# Fitting a nanobody to an rRNA methyltransferase

Prolines offer small nonpolar surfaces, acidic side chains need polar partners, and exposed backbone can form hydrogen bonds only with something that comes close. A binder has to reconcile all three at this site on the 23S rRNA (adenine-N6)-dimethyltransferase from Saccharopolyspora, where loops run between helices and strands.

Target sequence: MPTRRRSARDRARRELGQNFLVDRSAARGLVDLLDPTPAPVVELGAGRGALTRELVHSGRDITAVELDPRWADVLRGSFPQVRVVRCDMLDFRFPAAEHVVIGNLPFGITTAVTRRLLAERSWSQAVLLVQWDVARKRAGGGSQLNAQWAPWYEFRLHGRVPRALVPPGARGRRRRPGGAAPTAPAAAVPRRQRYQRFVEAVFTGRGRGLAEVVRAVTGCRVRGLPALPRDLPVEDWPRLYVETR

Starting nanobody (VHH): EVQLVESGGGLVEAGGSLRLSCVASGLTSDINAMAWFRQVPGQEREFVSHISFRRDRTYYADSVKGRFTISRDNAKNAMYLQMNELKPDDTAVYYCAAYRRGAGNAKNPSAVAFWGQGTQVTVSS

Predicted complex (target, then binder):
Amino acid sequence: MPTRRRSARDRARRELGQNFLVDRSAARGLVDLLDPTPAPVVELGAGRGALTRELVHSGRDITAVELDPRWADVLRGSFPQVRVVRCDMLDFRFPAAEHVVIGNLPFGITTAVTRRLLAERSWSQAVLLVQWDVARKRAGGGSQLNAQWAPWYEFRLHGRVPRALVPPGARGRRRRPGGAAPTAPAAAVPRRQRYQRFVEAVFTGRGRGLAEVVRAVTGCRVRGLPALPRDLPVEDWPRLYVETR
Amino acid sequence: EVQLVESGGGLVEAGGSLRLSCVASGLTSDINAMAWFRQVPGQEREFVSHISFRRDRTYYADSVKGRFTISRDNAKNAMYLQMNELKPDDTAVYYCAAYRRGAGNAKNPSAVAFWGQGTQVTVSS
């Protein structure tokens, strides 16, 4: 029953508590980070409407996602122009058309929501209030997640509010790791998935350092690597992949 | 200080083309989008087109979509509006606009932080 996901009760409690703690100053600060575009806004975890209130003054089309039925009803009554969707944000179906995302993410599901957003293609900006250590990892660039998504997203720390950019586009072609016998060209596998599996293999591989793990994963010797995977600048991961595929 | 200087306006026959330019100076890091608006005397300024500095993503009013193309040259701090298939209804003063981060709905003139002086476009029938 709960083995695949956190219990709904635990997630709802964390989400409600986090949403209730957002004050007006923090909400205004998040909204001020939005780029002034004509794009509509999806608000994740609207709660009592602190962020929603600041967004309404923007004149943009707003969709507010809120799991708690009581708060969803309050939002509908307080903000008649806002489209309120009662939904778990992990299950919310993002628009296919271009939009921006803003939200105060619940403590217990921040990583899951972040991974979900990174997999979506239609948003052009995401402004998220998250725990400080998560924000620092996203901005600092030393993590597996940062390296896996670096070709497609920029993470920026704005004090304690990170945001991401729309990706630069398609990269590379599918290639075999070194040492394997060649096979006929396969149908197009998404380049992102192959790149991301490469990054994961290097971060989780065993060895005395980055150079050893890269050799073990790819069969290639690469000069000039730093000692550890977390020490390789995020902008260098795509080049490493291309050079060793 | 942010300054926006338009050029390229003029008189053109219907069906013709014009290219507007806007050269920006003094842009600060909190300026992250630019736009074209237009105004007919006695009317409010009307949104025409927008370009975000984020990957130069573009947006167009329905009345100009397919006929106008906005672009930017980052090296020159310049924004352009290529206007094709011009109609008499396109006659207006065209304004370059720039936005601060957090300005809200970019289609609303009240969201604009800085305006240029305007350049007249007149389309004769």
């Amino acid at each position: 029953m709960p083995t695949r996901r956190r219990s709904a009760r635990d997630r709802a409690r964390r989400e409600l508590g986090q949403n209730f703690l957002v004050d007006r100053s923090a909400a205004r600060g998040l909204v001020d980070l939005l780029d002034p575009t004509p794009a509509p806004v999806v608000e994740l975890g609207a709660g009592r409407g602190a962020l929603t209130r600041e967004l309404v003054h923007s004149g943009r089309d707003i969709t507010a996602v809120e799991l708690d039925p009581r708060w969803a009803d309050v939002l509908r009554g307080s903000f008649p122009q806002v489209r309120v969707v009662r939904c778990d944000m992990l299950d919310f179906r993002f628009p296919a058309a271009e939009h921006v995302v803003i939200g105060n993410l619940p403590f217990g599901i921040t990583t899951a929501v972040t991974r979900r957003l990174l997999a979506e293609r239609s948003w052009s900006q995401a402004v998220l209030l998250v725990q400080w250590d998560v924000a620092r990892k996203r901005a600092g660039g030393g993590s597996q997640l940062n390296a896996q998504w670096a070709p497609w997203y920029e993470f920026r720390l704005h004090g304690r509010v990170p945001r991401a950019l729309v990706p630069p586009g398609a990269r590379g072609r599918r290639r075999r790791p070194g040492g394997a016998a060649p096979t006929a060209p396969a149908a197009a596998v998404p380049r992102r998935q192959r790149y991301q599996r490469f990054v994961e293999a290097v971060f989780t591989g065993r060895g005395r350092g980055l150079a050893e793990v890269v050799r073990a994963v790819t069969g290639c010797r690469v000069r000039g690597l730093p000692a550890l995977p977390r020490d390789l600048p995020v902008e260098d991961w795509p080049r490493l992949y291309v050079e060793t595929r | 200080e942010v300054q926006l200087v338009e050029s390229g306006g003029g008189l053109v026959e219907a069906g013709g083309s014009l290219r507007l330019s806007c050269v920006a100076s003094g842009l600060t890091s909190d300026i992250n989008a630019m736009a074209w608006f237009r105004q007919v005397p006695g009317q409010e300024r009307e949104f025409v087109s927008h370009i975000s500095f984020r990957r130069d993503r573009t947006y167009y009013a329905d009345s100009v979509k397919g006929r106008f193309t906005i672009s930017r040259d980052n090296a020159k701090n310049a924004m352009y509006l290529q206007m094709n298939e011009l109609k008499p209804d396109d006659t207006a003063v065209y304004y370059c606009a720039a936005y601060r981060r957090g300005a809200g709905n970019a289609k609303n003139p009240s969201a604009v932080a800085f305006w240029g002086q305007g350049t007249q476009v007149t389309v004769s029938s």

All structures and effects here come from comparing computer predictions, and none is measured. Numbering is sequential along each chain, not by an antibody scheme.

The starting binder gathers around the target's D35–A39 loop. Binder H50 hydrogen-bonds to the backbone of target P36, while binder F47 rests against target P38. In CDR2, R54 and R57 form salt bridges with the target's D35 and E98, respectively. Every swap is in the binder, and each mutant is compared with the parent sequence, the best design up to that point.

## A33V and K107N

With A33V in CDR1 and K107N in CDR3, predicted binding is essentially unchanged. Before, A33 grazes target P36 and K107 touches P38. The mutant sits differently, with V33 against target P80 and N107 against G77, so the tie says little about the original contacts. The parent sequence stays.

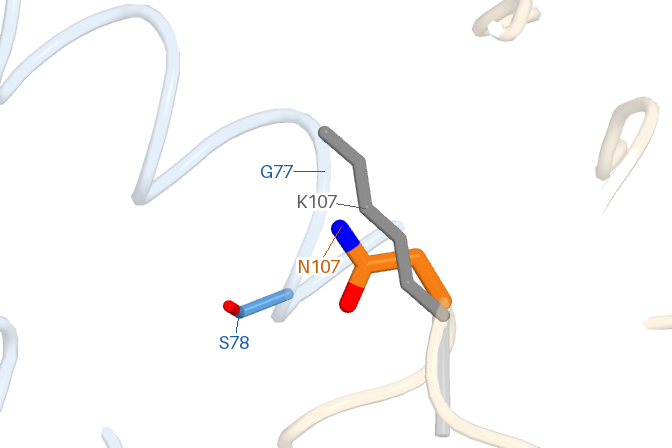
K107N near target G77 and S78, with the old binder laid onto the new pose; in close-ups the old side chain is gray, the new one orange and the target blue. Throughout, dashed lines are the polar contacts of just the one model drawn; the discussion ignores those that don't recur across predictions.

## Y59L and A103Y

Combining Y59L in CDR2 with A103Y in CDR3 reduces predicted binding, and both are dropped. Y59 lies across target T37, P38, A39 and E98 and hydrogen-bonds to E98, which leucine's side chain cannot do. A103 touches target P36. The mutant cannot be placed reliably, and either swap could be responsible.

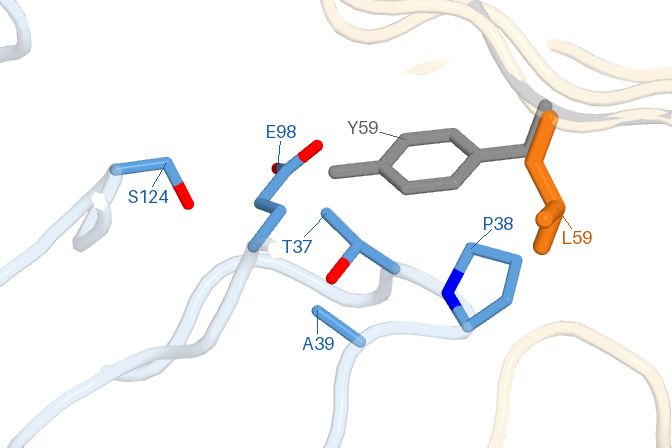
Y59L laid onto the earlier pose, with target T37–A39, E98 and S124.

## S52N and A103G

Predicted affinity increases with S52N in CDR2 and A103G. Where serine only skims target D35 and T37, asparagine contacts both and hydrogen-bonds to D35. G103 gives up alanine's contact with target P36, but its backbone bonds to the L34 backbone and to R60. Binder A106 also gains a backbone bond to target T37, although binder R54 and R101 lose some packing.

Removing the methyl may let CDR3 settle closer, but the two swaps cannot be credited separately. Both enter the parent sequence.

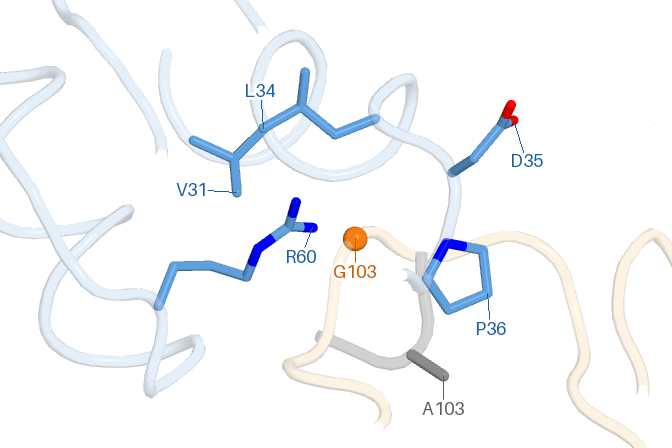
A103G with target V31, L34–P36 and R60, the old binder laid onto the new pose.

## N52D and Y59V

The modelled interaction gets much weaker with N52D and Y59V, so neither is kept. No dependable pose emerges. Aspartate would plausibly replace a hydrogen bond to target D35 with charge repulsion, while valine lacks the ring and hydroxyl that engage the target's T37–A39 stretch and E98.

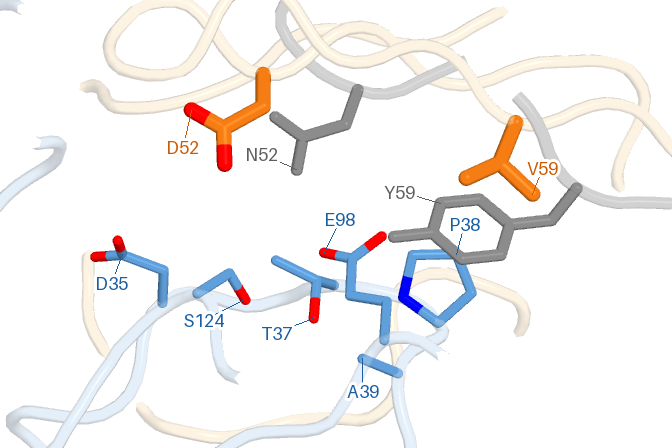
Y59V and N52D with target D35, T37–A39, E98 and S124.

## A106H

A106H, in CDR3, ranks far lower and is discarded. Alanine nestles against target T37 and P38, bonding backbone to backbone with T37. The histidine mutant has no convincing placement, perhaps because so close an approach leaves no room for a ring.

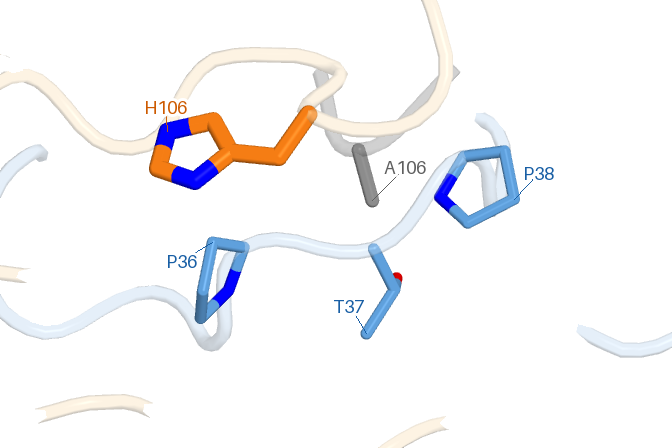
A106H beside target P36–P38.

## G102R and A106Y

Together, the CDR3 swaps G102R and A106Y sharply reduce predicted binding. Both add bulk where the parent sequence makes backbone hydrogen bonds, from G102 to target D32 and from A106 to target T37. Crowding is a reasonable guess, but the pose is too uncertain to tell. Neither is retained.

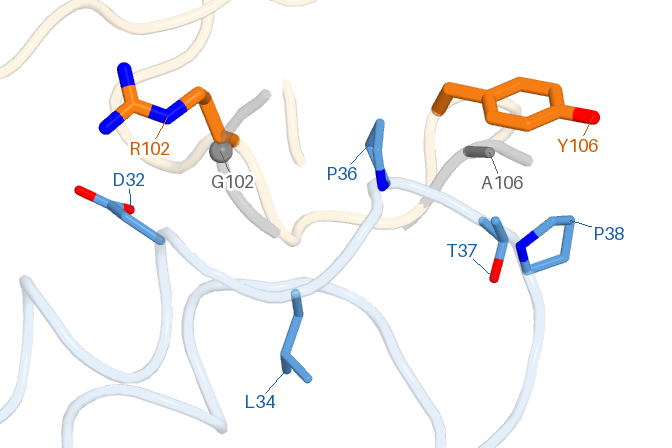
A106Y and G102R with target D32, L34 and P36–P38.

## G103A and A106P

Predicted affinity decreases with G103A and A106P, and the parent sequence stands. A103 touches target P36 again but loses glycine's bonds to L34 and R60. P106 contacts target P36–P38, yet the bond to T37 disappears, consistent with proline having no backbone NH.

Binder F47 also leaves target P38, and N52 loses its bond to target D35. New contacts from binder G102 and R101 to target L34 and L33 apparently do not compensate.

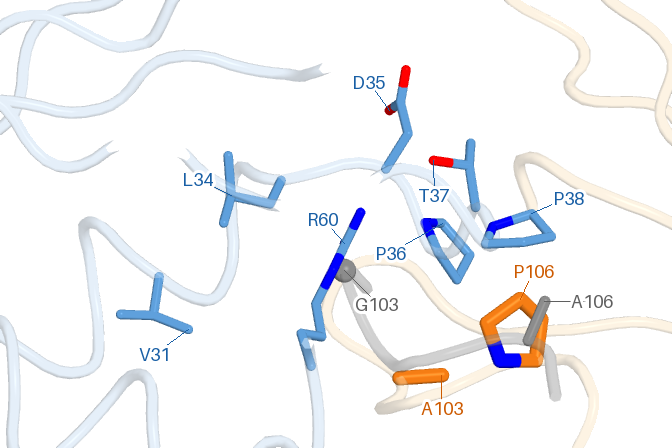
A106P and G103A with target V31, L34–P38 and R60.

## R100S

R100S, in CDR3, leaves predicted binding about the same and is not adopted. Arginine only brushes target P36, and serine makes no consistent contact, so this side chain seems to contribute little.

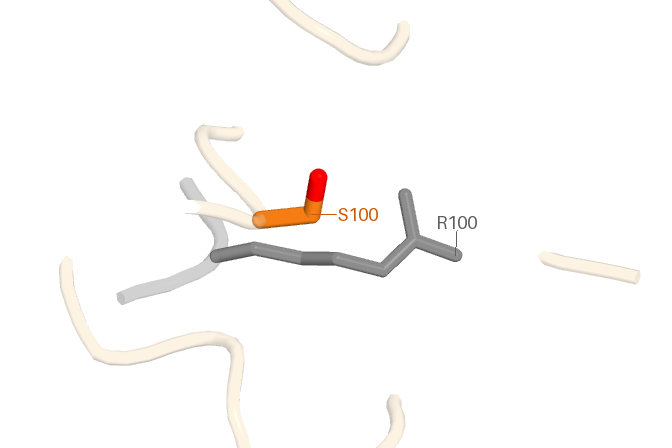
R100S, with no target residue near enough to draw.

## K107Y

The K107Y mutant ranks much lower and is set aside. Lysine's flexible chain leans on target P38, whereas tyrosine yields no trustworthy pose. Aromatic rings often pair well with proline, so the known contacts do not explain this loss.

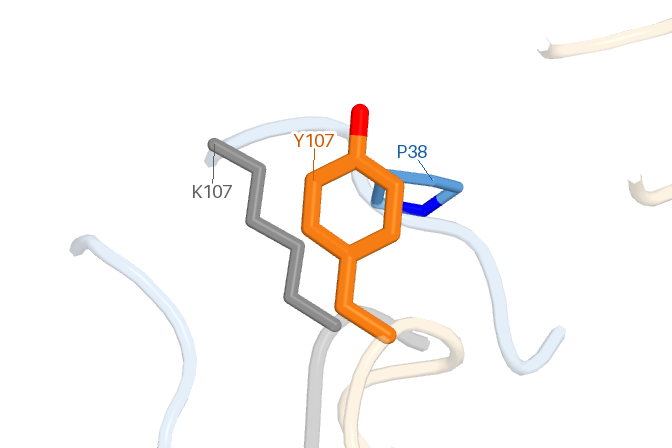
K107Y beside target P38.

## G103W

With G103W, predicted affinity falls steeply, and glycine stays. The complex becomes uncertain, possibly because an indole cannot fit while the backbone keeps its bonds to target L34 and R60.

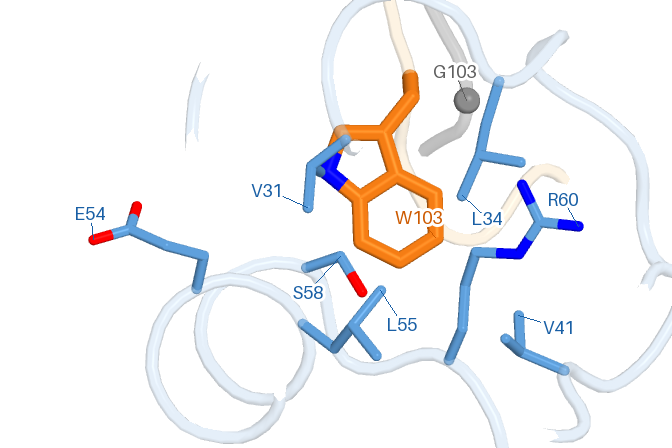
G103W among target V31, L34, V41, E54, L55, S58 and R60.

## A33L and Y99N

Pairing A33L with Y99N in CDR3 makes the modelled interaction far weaker, and both are dropped. Y99 lies against target P36, which A33 scarcely reaches. Losing the ring or crowding it with leucine could each matter, but there is no reliable structure to judge from.

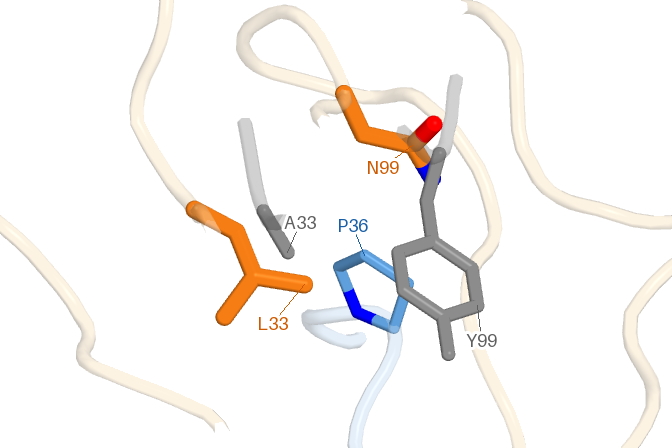
Y99N and A33L near target P36.

## N105T

Predicted binding is greatly reduced by N105T in CDR3, so asparagine remains. N105 hydrogen-bonds to the backbones of target S58 and G59 and rests against G59 and R60. The mutant finds no well-defined pose; shorter, branched threonine may be unable to reproduce that geometry.

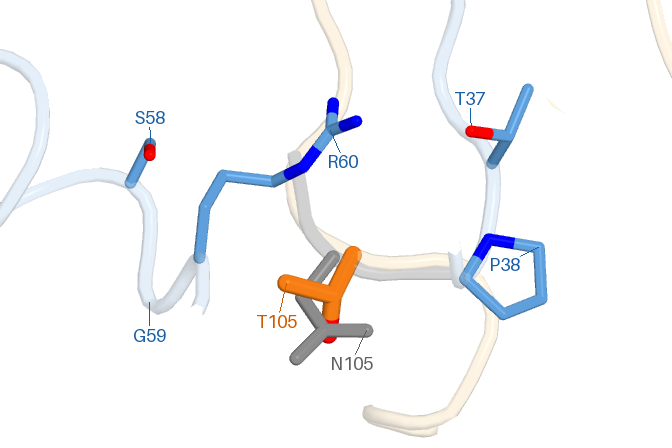
N105T laid onto the earlier pose, with target T37, P38 and S58–R60.

## G104Y

G104Y, in CDR3, ranks higher and joins the parent sequence. Glycine's backbone bond to target R60 gives way to tyrosine contacts with the helical target residues R28 and S58. The ring probably helps by covering surface that glycine cannot reach. Elsewhere, binder R55 gains a salt bridge to target D35 and touches Q125, while binder N52 loses some packing against D35.

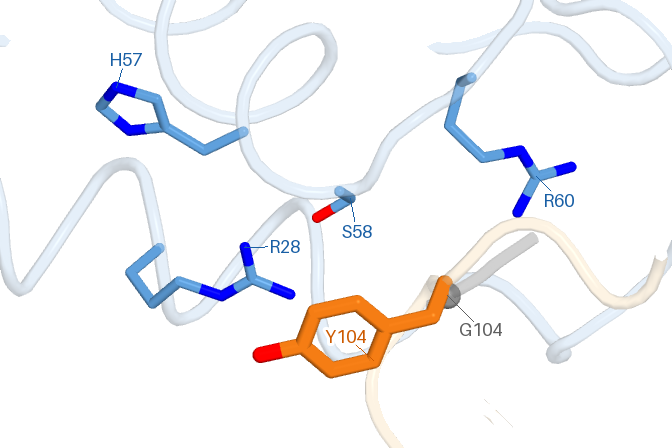
G104Y with target R28, H57, S58 and R60.

## N32L and R55D

Predicted binding is improved by N32L in CDR1 with R55D in CDR2, and both are carried forward. N32 by now hardly reaches target D35, whereas leucine meets P36, a suitable nonpolar partner. D55 gives up arginine's contacts with target D35 and Q125 and just grazes S124.

Meanwhile, binder R54 gains a bond to the target's S124 backbone, touches Q125 and is no longer near the like-charged R156. Binder N52 regains its packing against target D35. These adjustments may outweigh the lost salt bridge, though neither swap is tested alone.

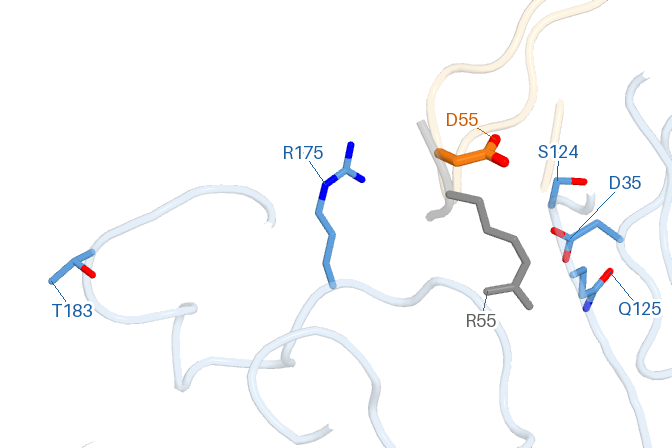
R55D with target D35, S124, Q125, R175 and T183.

## R54L and G103V

Predicted affinity drops heavily with R54L and G103V, and neither is kept. Leucine cannot supply arginine's salt bridge to target D35 or its bond to S124, and valine may disturb the backbone bonds to target L34 and R60. With no credible pose, their shares are unknown.

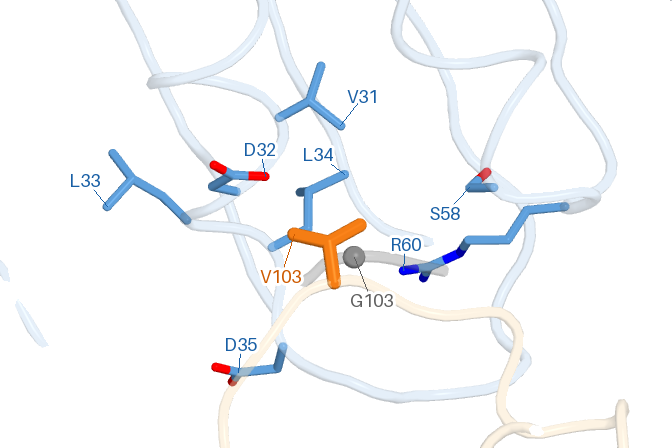
G103V with target V31–D35, S58 and R60.

## G103Y

The modelled interaction weakens with G103Y, so the parent sequence is retained. The ring does find room, against target R28, V31, D32, H57 and S58, and binder Y104 gains contact with target H57. However, glycine's bonds to target L34 and R60 vanish, as does binder G102's bond to target R28. Added packing appears to be a poor substitute for these backbone bonds.

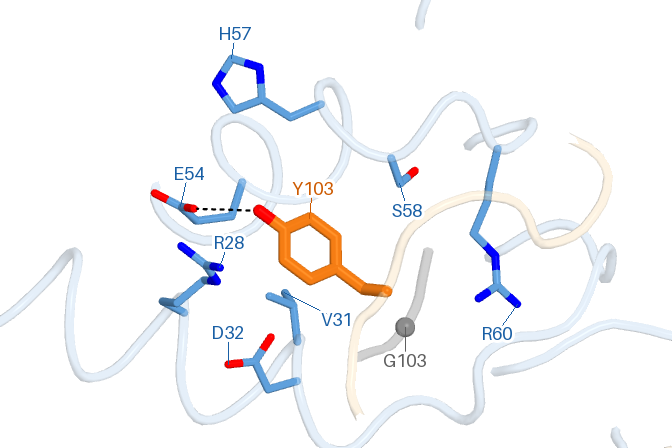
G103Y among target R28, V31, D32, E54, H57, S58 and R60.

## What this target wants

The best design carries N32L, S52N, R55D, A103G and G104Y. It ranks far higher than the start, and its interface is predicted with confidence.

Final sequence: EVQLVESGGGLVEAGGSLRLSCVASGLTSDILAMAWFRQVPGQEREFVSHINFRDDRTYYADSVKGRFTISRDNAKNAMYLQMNELKPDDTAVYYCAAYRRGGYNAKNPSAVAFWGQGTQVTVSS

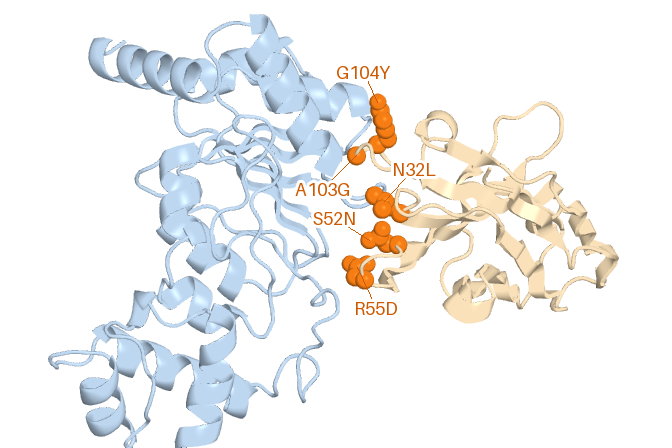
The final complex, with the target pale blue, the binder pale orange and changed side chains as orange spheres.

The predictions favor covering the target's prolines with nonpolar surface: binder L32 and Y99 at P36, and F47, Y59 and the chain of K107 at P38, with H50 bonding to the P36 backbone. They also favor hydrogen-bond donors and positive charge at the target's acids: binder N52 and R54 for D35, and R57 and Y59 for E98.

In CDR3, the preferred pattern is glycine at 102 and 103, asparagine at 105 and alanine at 106, preserving bonds to target R28, L34, T37 and S58–R60. A ring is favored at 104, beside target S58, while the side chain at 100 seems dispensable.

Single swaps argue against aromatics at binder 103, 106 and 107 and threonine at 105. Paired swaps suggest, less firmly, avoiding an acid at 52, added bulk at 102, and the loss of R54, Y59 or Y99.